Designing a nanobody against a PIN domain nuclease

The surface this nanobody covers is a patch of helices and adjoining loops on a PIN domain nuclease from Flavobacterium sp. It mixes leucine, isoleucine and tyrosine side chains with polar asparagines, glutamines and lysines. Every structure and outcome here is computed, and no affinity has been measured.

The target sequence is: MYLLDTNAIIDYLNNKLSSETNILMDNISIPQISIATRIELSILPNADEKQIEIINQYISYCTVFELTEDVVLKIIEIRKKYKIRDFDSIIAATALVHKLTLITSDKDFNNIRKLKIIAPNKL

The starting nanobody is: QVQLVESGGGLVQAGGSLRLSCVVSGSVSSMVVMGWYRQAPGKQRELVAAIIGIASTNYVDSVKGRFTISKDNAKKTVYLQMNSLKPEDTADYFCNLEFAWDSELDVWGQGTQVTVSS

Predicted starting complex, target first:
């Protein structure tokens, strides 16, 4: 099962993904995102009212993983071992705790052990 | 370039049904976000329904339970099934690619007129 990051979702909504990746994204019956991605989707610069409404529709369709104690402990472990941004550590910890494959183009995740990653452009 | 052609409008009695179609043609490979809008005379265009991918749908409250948006990617067509029509549904109906950040996809077709008589 998959965890989606912000850029993968934005590229999906904006028709920027390949046909193969669109088929993968379309076939995810319930998309899953971290609380970090939930926040990032809501604070995108330059989104107009129409885009905000579509983003909110997509979020309401998602499962949003809460910042539970086991996720928090995993964030702490990751932040001690890796140089990674605060929001990225939340995304990685969420994927590891829930045993999800992260869909992301961000290469910063590649160094995190046991984290399964699919880049949208490599399908 | 992208073209949107709406069809299926017409005159219908209150309580009746219509099915609108929007055929998307041109150099677009997918239709991830699609929406139906309507515009009554003297009013601003309003979103009626939106679909993301194949299953995520949203509706303005006044049409919930009566209208259904759906999509056929193979035919590059988006549908609006309109049941239990009311005179207040009378409007020109338009489809649009909703989420394009890039303005080359911000295009509208001619629309299709729906008139619901009492």
């Amino acid at each position: 099962m998959y965890l989606l990051d912000t850029n993968a979702i934005i590229d999906y909504l904006n028709n920027k993904l390949s046909s193969e990746t669109n088929i993968l994204m379309d076939n995810i019956s319930i998309p899953q995102i971290s609380i970090a991605t939930r926040i990032e989707l809501s604070i995108l610069p330059n989104a107009d009212e129409k885009q905000i409404e579509i983003i909110n529709q997509y979020i309401s369709y998602c499962t949003v993983f809460e910042l539970t104690e086991d996720v928090v402990l995993k964030i702490i472990e990751i932040r001690k071992k890796y140089k990674i941004r605060d929001f990225d550590s939340i995304i990685a910890a969420t994927a590891l705790v829930h045993k999800l494959t992260l869909i992301t183009s961000d290469k910063d995740f590649n160094n995190i052990r046991k984290l399964k990653i699919i880049a949208p452009n490599k399908l | 370039q992208v073209q949107l052609v709406e069809s299926g409008g017409g005159l219908v009695q209150a309580g009746g049904s219509l099915r609108l179609s929007c055929v998307v043609s041109g150099s677009v490979s997918s239709m991830v976000v699609m929406g139906w809008y309507r515009q009554a005379p003297g009013k601003q265009r309003e979103l009626v329904a939106a679909i993301i991918g194949i299953a995520s749908t949203n509706y303005v409250d006044s049409v919930k339970g009566r209208f259904t948006i759906s999509k056929d990617n193979a035919k590059k067509t988006v549908y609006l099934q309109m049941n239990s029509l009311k005179p207040e549904d009378t409007a020109d109906y338009f489809c649009n690619l909703e989420f394009a950040w890039d303005s080359e996809l911000d295009v509208w077709g001619q629309g299709t007129q729906v008139t619901v008589s009492s």

Residues are numbered sequentially along each chain, without an antibody numbering scheme. Of the binder's three recognition loops, CDR1 starts out against target Tyr12, Asn15 and Asn22, CDR2 around Gln57, Tyr58 and Tyr61, and CDR3 around Asn14 and Gln51. Each step makes one substitution in the best design so far, and only improvements are carried forward.

After changing glycine 53 to alanine in CDR2, how well does the nanobody bind? Far less well, the prediction says. Glycine only grazes target Tyr12 and Asp26, yet alanine leaves no reliable model of the complex. Perhaps the loop needs a backbone shape that glycine adopts easily, or has no room for a methyl group.

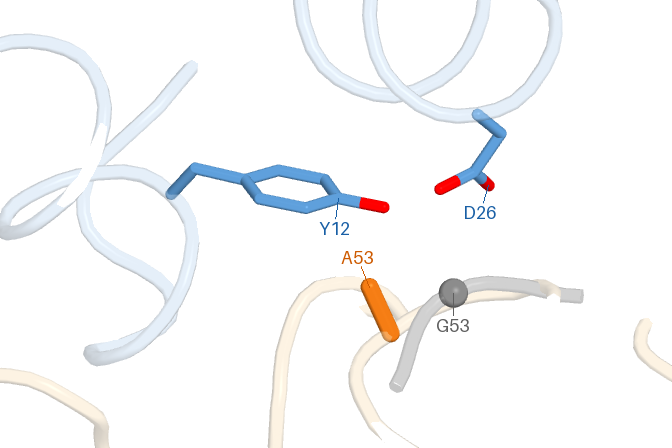
Glycine 53 to alanine, overlaid on the earlier pose near target Tyr12 and Asp26, with the old residue gray, the new orange and the target's residues blue. Only one of the repeated predictions is pictured each time, with dashes for its possible hydrogen bonds; the text follows the consensus of the predictions, so the two can differ.

Would we miss a better binder by dropping isoleucine 52 to tyrosine, also in CDR2? No, predicted binding falls steeply. Isoleucine nestles among target Leu13, Ile54, Gln57 and Tyr58, while the tyrosine variant cannot be placed with confidence. A broad aromatic ring is probably a poor match for this largely hydrophobic niche.

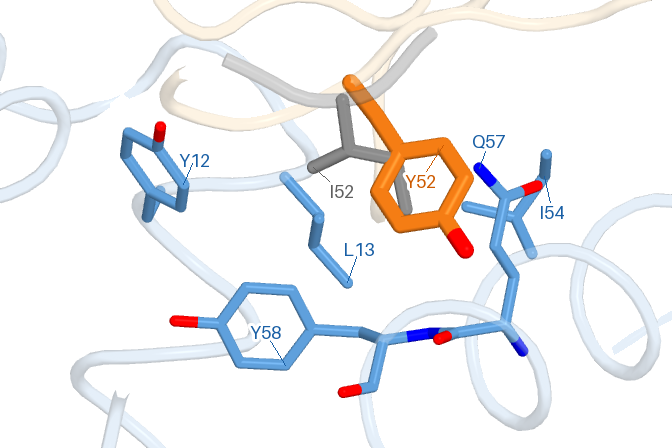
Isoleucine 52 to tyrosine, overlaid on the earlier pose among target Leu13, Ile54, Gln57 and Tyr58.

Is tryptophan 101 to tyrosine, in CDR3, going to weaken binding? No, the two are predicted to bind about equally, so tryptophan stays. Tryptophan lies against target Ile10, Asn14 and Gln51. Tyrosine meets Ile10, Leu13, Leu44 and Ile55 and hydrogen bonds to the backbone of Leu41. Both bond to Asn14 through their own backbone, and their different ring contacts seem a fair trade.

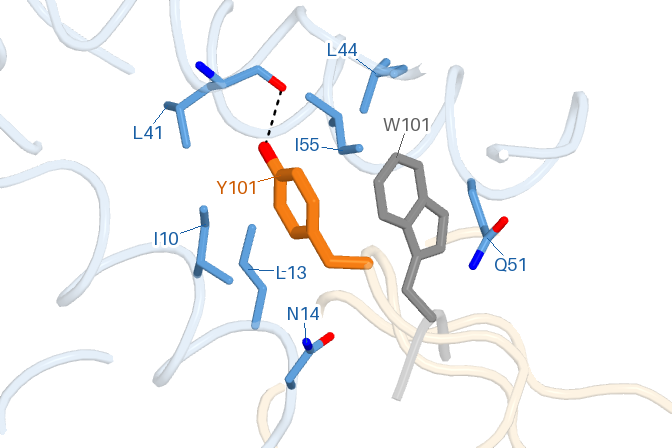
Tryptophan 101 to tyrosine, with the old binder overlaid on the new pose near target Ile10, Asn14, Leu41 and Leu44.

Can isoleucine 52 to arginine out-bind the best design so far? No, it is predicted to fall far short. Isoleucine's fit against target Leu13, Ile54 and Tyr58 gives way to an uncertain placement. A long, charged side chain likely suits neither the shape nor the chemistry there.

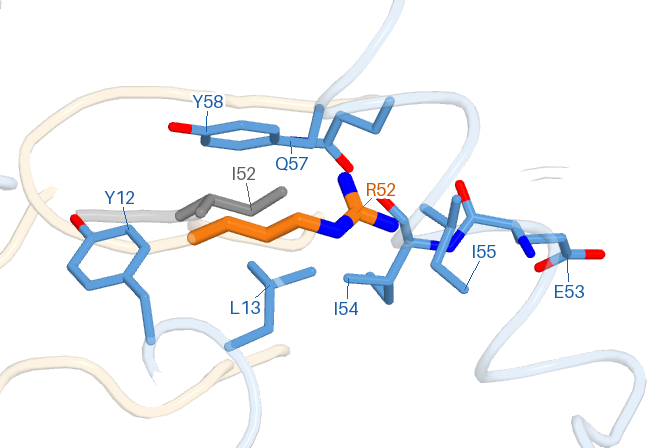
Isoleucine 52 to arginine, overlaid on the earlier pose near target Leu13, Glu53, Ile54 and Tyr58.

With isoleucine 52 changed to valine, how does binding fare? It is expected to be much weaker, and no dependable complex emerges. Valine keeps the branching and hydrophobicity but is a carbon shorter, which may leave the space between target Leu13 and Tyr58 underfilled.

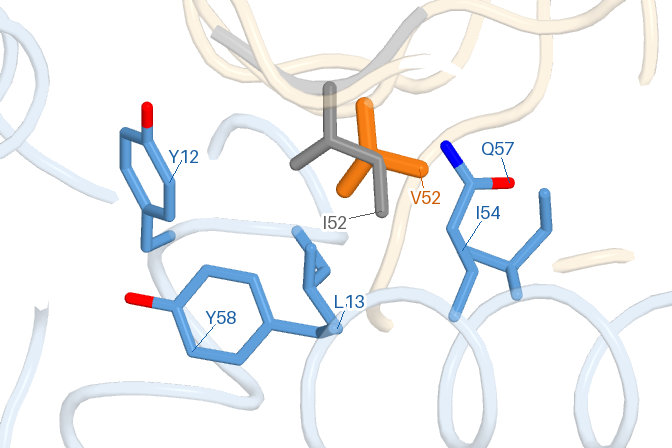
Isoleucine 52 to valine, overlaid on the earlier pose among target Leu13, Ile54, Gln57 and Tyr58.

Suppose we pass over valine 32 to isoleucine in CDR1: do we lose a better binder? No, computed binding declines sharply. Valine rests on target Tyr12 and Asn15, with its backbone hydrogen bonded to Asn15. The variant finds no convincing position, possibly because the extra carbon crowds this close approach.

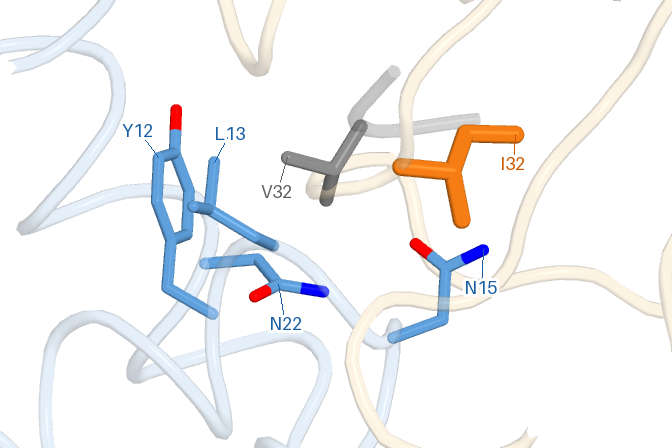
Valine 32 to isoleucine, overlaid on the earlier pose near target Tyr12, Leu13, Asn15 and Asn22.

Will serine 29 to threonine, in CDR1, bind the target worse? No, it is predicted to bind better, and it is carried forward. Serine only brushes target Ser19, and threonine extends that light touch to Asn15, Leu17 and Ser18. Elsewhere, binder Asn96 gains a hydrogen bond to target Lys50. These faint or distant changes do not clearly explain the gain.

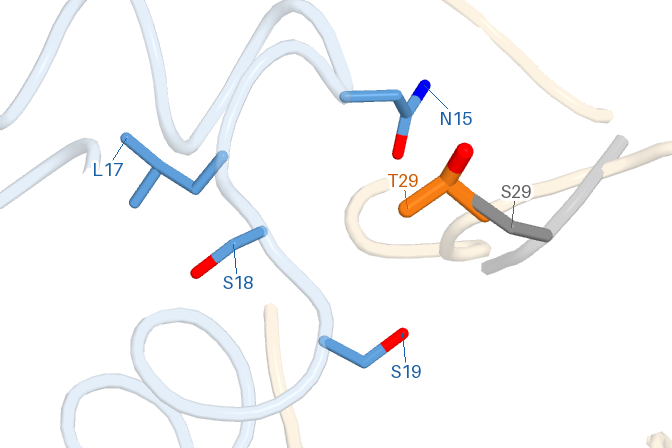
Serine 29 to threonine beside target Asn15, Leu17, Ser18 and Ser19.

Can isoleucine 52 to leucine beat the best design so far? No, its modelled binding is far poorer. Isoleucine now sits against target Ile54, Gln57 and Tyr58, whereas leucine yields no trustworthy arrangement. The two have the same atoms, differently branched, which suggests that this site reads shape as well as hydrophobicity.

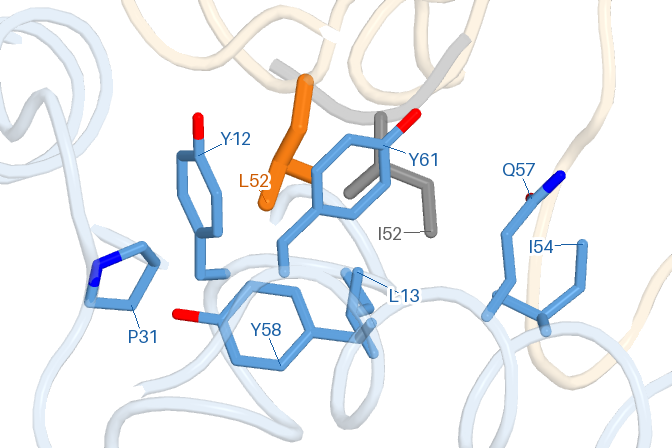
Isoleucine 52 to leucine near target Leu13, Ile54, Gln57 and Tyr58.

After asparagine 58 to arginine in CDR2, how well does the nanobody hold on? Much less well, by prediction. Asparagine leans on target Gln57, and with arginine the binder's position becomes uncertain. A compact, neutral amide may fit where a long cation cannot, though the contacts do not settle this.

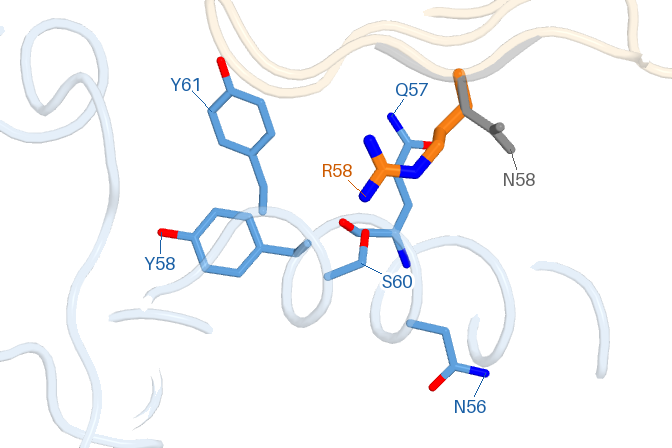
Asparagine 58 to arginine, overlaid on the earlier pose near target Gln57, Ser60 and Tyr61.

Would leaving out valine 33 to glutamate, in CDR1, cost us a better binder? No, expected binding drops heavily, with no credible complex. Valine covers target Leu13 and Ile54. Glutamate would presumably have to shed water against these hydrocarbon side chains, which offer its charge nothing in return.

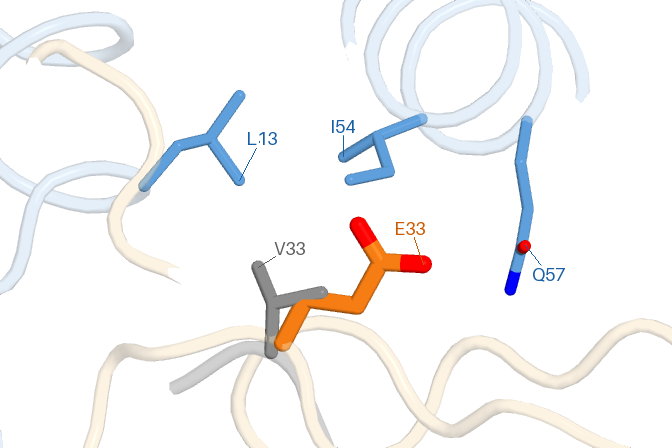
Valine 33 to glutamate, overlaid on the earlier pose near target Leu13, Ile54 and Gln57.

Is serine 56 to glycine, in CDR2, going to bind worse? Yes, far worse in the prediction. Serine hydrogen bonds to target Gln57 through both backbone and side chain and rests against Tyr61. The glycine variant has no reliable placement, perhaps because removing the side chain both sacrifices contact and loosens the loop.

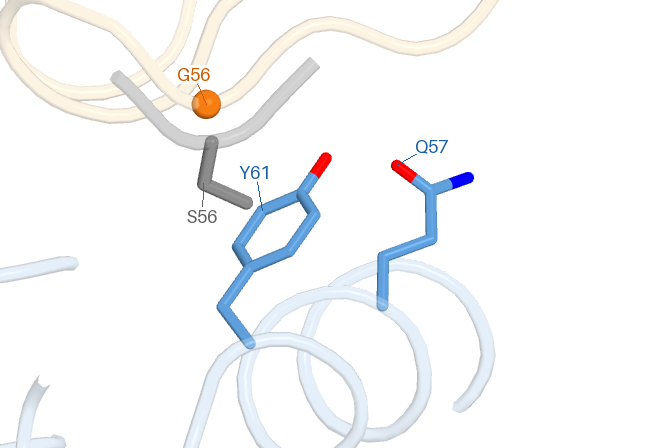
Serine 56 to glycine beside target Gln57 and Tyr61.

Can serine 30 to asparagine, in CDR1, outdo the best design so far? Yes, predicted binding improves, and the substitution joins Thr29. Serine hydrogen bonds to target Asn15 and touches Asn22. Asparagine lies against both and instead bonds to the backbone of target Leu17. Its longer reach to that loop plausibly accounts for the gain.

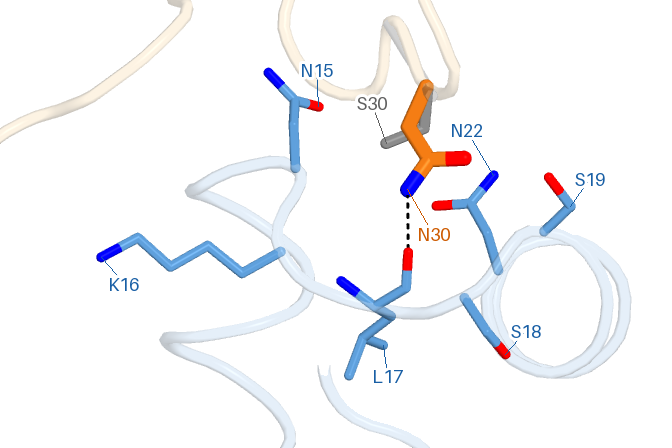
Serine 30 to asparagine beside target Asn15, Leu17 and Asn22.

How well does the nanobody bind after serine 56 to tyrosine? About as well as before, as computed, so serine stays. Tyrosine gives up the bonds to target Gln57, but meets target Pro31 and Tyr61 and bonds to the target backbone at Ile28 and Ser29. Other contacts rearrange: binder Ala50 loses its backbone bond to target Gln57, for example, while binder Thr57 gains one to target Tyr61. Gains and losses appear to cancel.

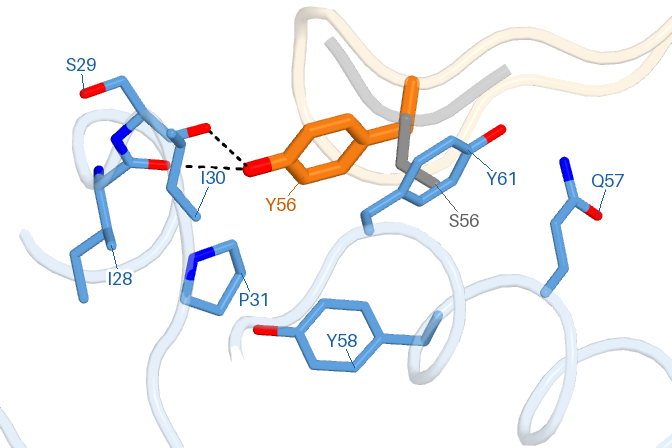
Serine 56 to tyrosine near target Ile28, Ser29, Pro31, Gln57 and Tyr61.

If we drop alanine 100 to proline in CDR3, do we miss a better binder? Yes, it is predicted to bind better, and it is kept. Alanine scarcely reaches target Asn14, while proline presses on Asn14 and Ile54 and makes a backbone hydrogen bond to Gln51. Target Lys50 also changes partners, gaining a hydrogen bond with binder framework Tyr37 while losing one with binder Asn96 and a salt bridge with binder Asp106. Proline's ring may both add contact and hold the loop in a useful shape.

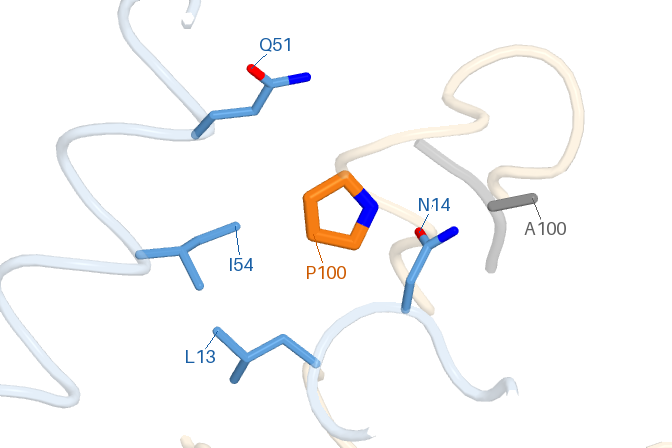
Alanine 100 to proline, with the old binder overlaid on the new pose near target Leu13, Asn14, Gln51 and Ile54.

Will valine 32 to alanine weaken binding? Yes, it is modelled as worse. Alanine keeps valine's current contacts with target Tyr12 and Leu13 and the backbone bond to Asn15, and other binder residues even gain hydrogen bonds to target Asn22 and Tyr12. The contacts alone do not explain the decline, though a smaller side chain may fill the space less well.

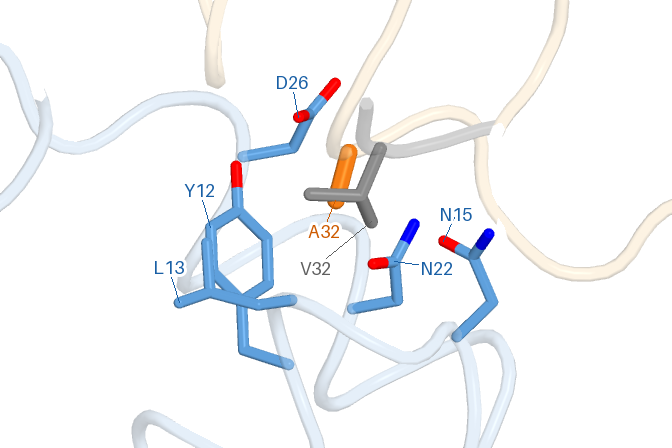
Valine 32 to alanine near target Tyr12, Leu13, Asn15 and Asn22.

Can proline 100 to asparagine out-bind the best design so far? No, it is predicted to trail far behind. Where proline sits closely against target Asn14 and Ile54, asparagine merely skims the surface. The binder shifts, and CDR1 loses its hydrogen bonds from Asn30 to target Leu17 and from Val32 to target Asn15, along with Val32's contact with target Leu13. This suggests that the shape of CDR3 helps seat CDR1 too.

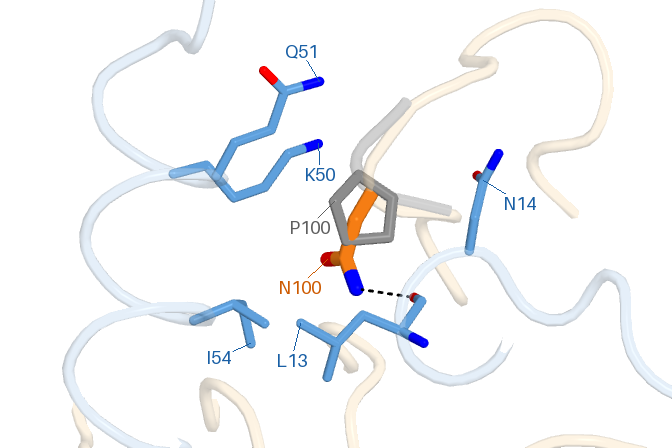
Proline 100 to asparagine near target Asn14, Lys50, Gln51 and Ile54.

After valine 32 to asparagine, where does binding stand? It is expected to be about the same, so valine remains. Asparagine no longer rests on target Leu13, but keeps the Tyr12 contact and the backbone bond to Asn15, and adds hydrogen bonds to Asn22 and the backbone of Tyr12. In a side chain of roughly valine's size, polar bonds may make up for lost hydrophobic contact.

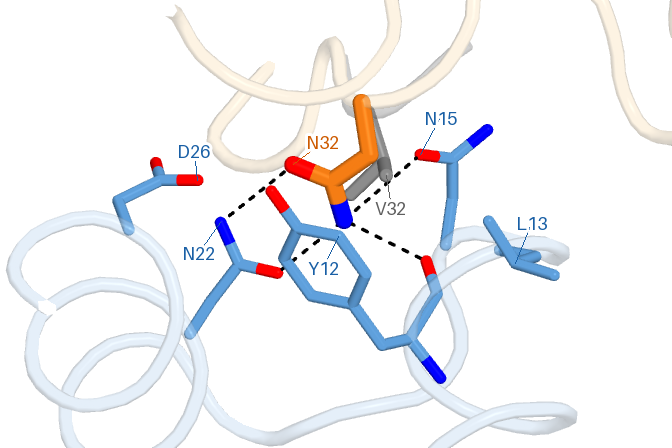
Valine 32 to asparagine near target Tyr12, Leu13, Asn15 and Asn22.

The best design overall carries serine 29 to threonine, serine 30 to asparagine and alanine 100 to proline. It is predicted to bind far better than the starting nanobody, with a confidently modelled interface.

Its sequence is: QVQLVESGGGLVQAGGSLRLSCVVSGSVTNMVVMGWYRQAPGKQRELVAAIIGIASTNYVDSVKGRFTISKDNAKKTVYLQMNSLKPEDTADYFCNLEFPWDSELDVWGQGTQVTVSS

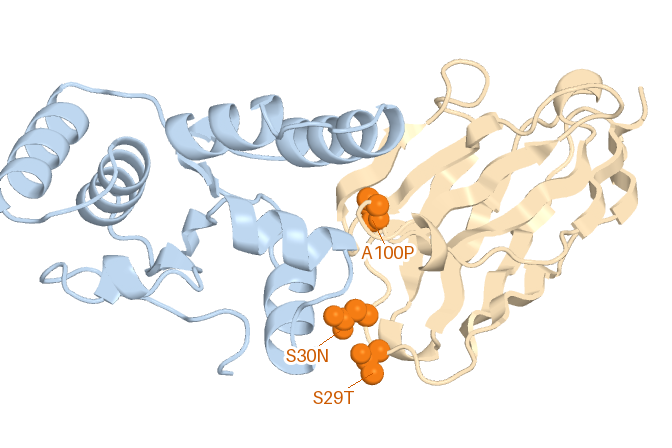
The whole final complex, with the target pale blue, the binder pale orange and the side chains that differ from the start as orange spheres.

So what does this target want from a binder? Over target Leu13, Ile54 and Tyr58, the predictions favor closely fitted hydrophobic side chains: valine at binder position 33, and at 52 isoleucine, which even valine and leucine fail to replace. In CDR3 they favor proline at 100 and an aromatic ring, tryptophan or tyrosine, at 101. Binder Glu98 and Asp102 flank these with modelled salt bridges to target Lys50 and Lys16, though no step tests them.

Around that core, the predictions favor threonine at binder position 29, an asparagine at 30 that reaches the target backbone, and a medium-sized valine or asparagine at 32. Position 56 takes serine or tyrosine, each of which touches target Tyr61 and makes hydrogen bonds. They disfavor glutamate at 33, arginine at 52 or 58, tyrosine at 52, isoleucine or alanine at 32, and asparagine at 100. They also favor leaving the glycine pattern of CDR2 alone, keeping glycine at 53 and avoiding it at 56.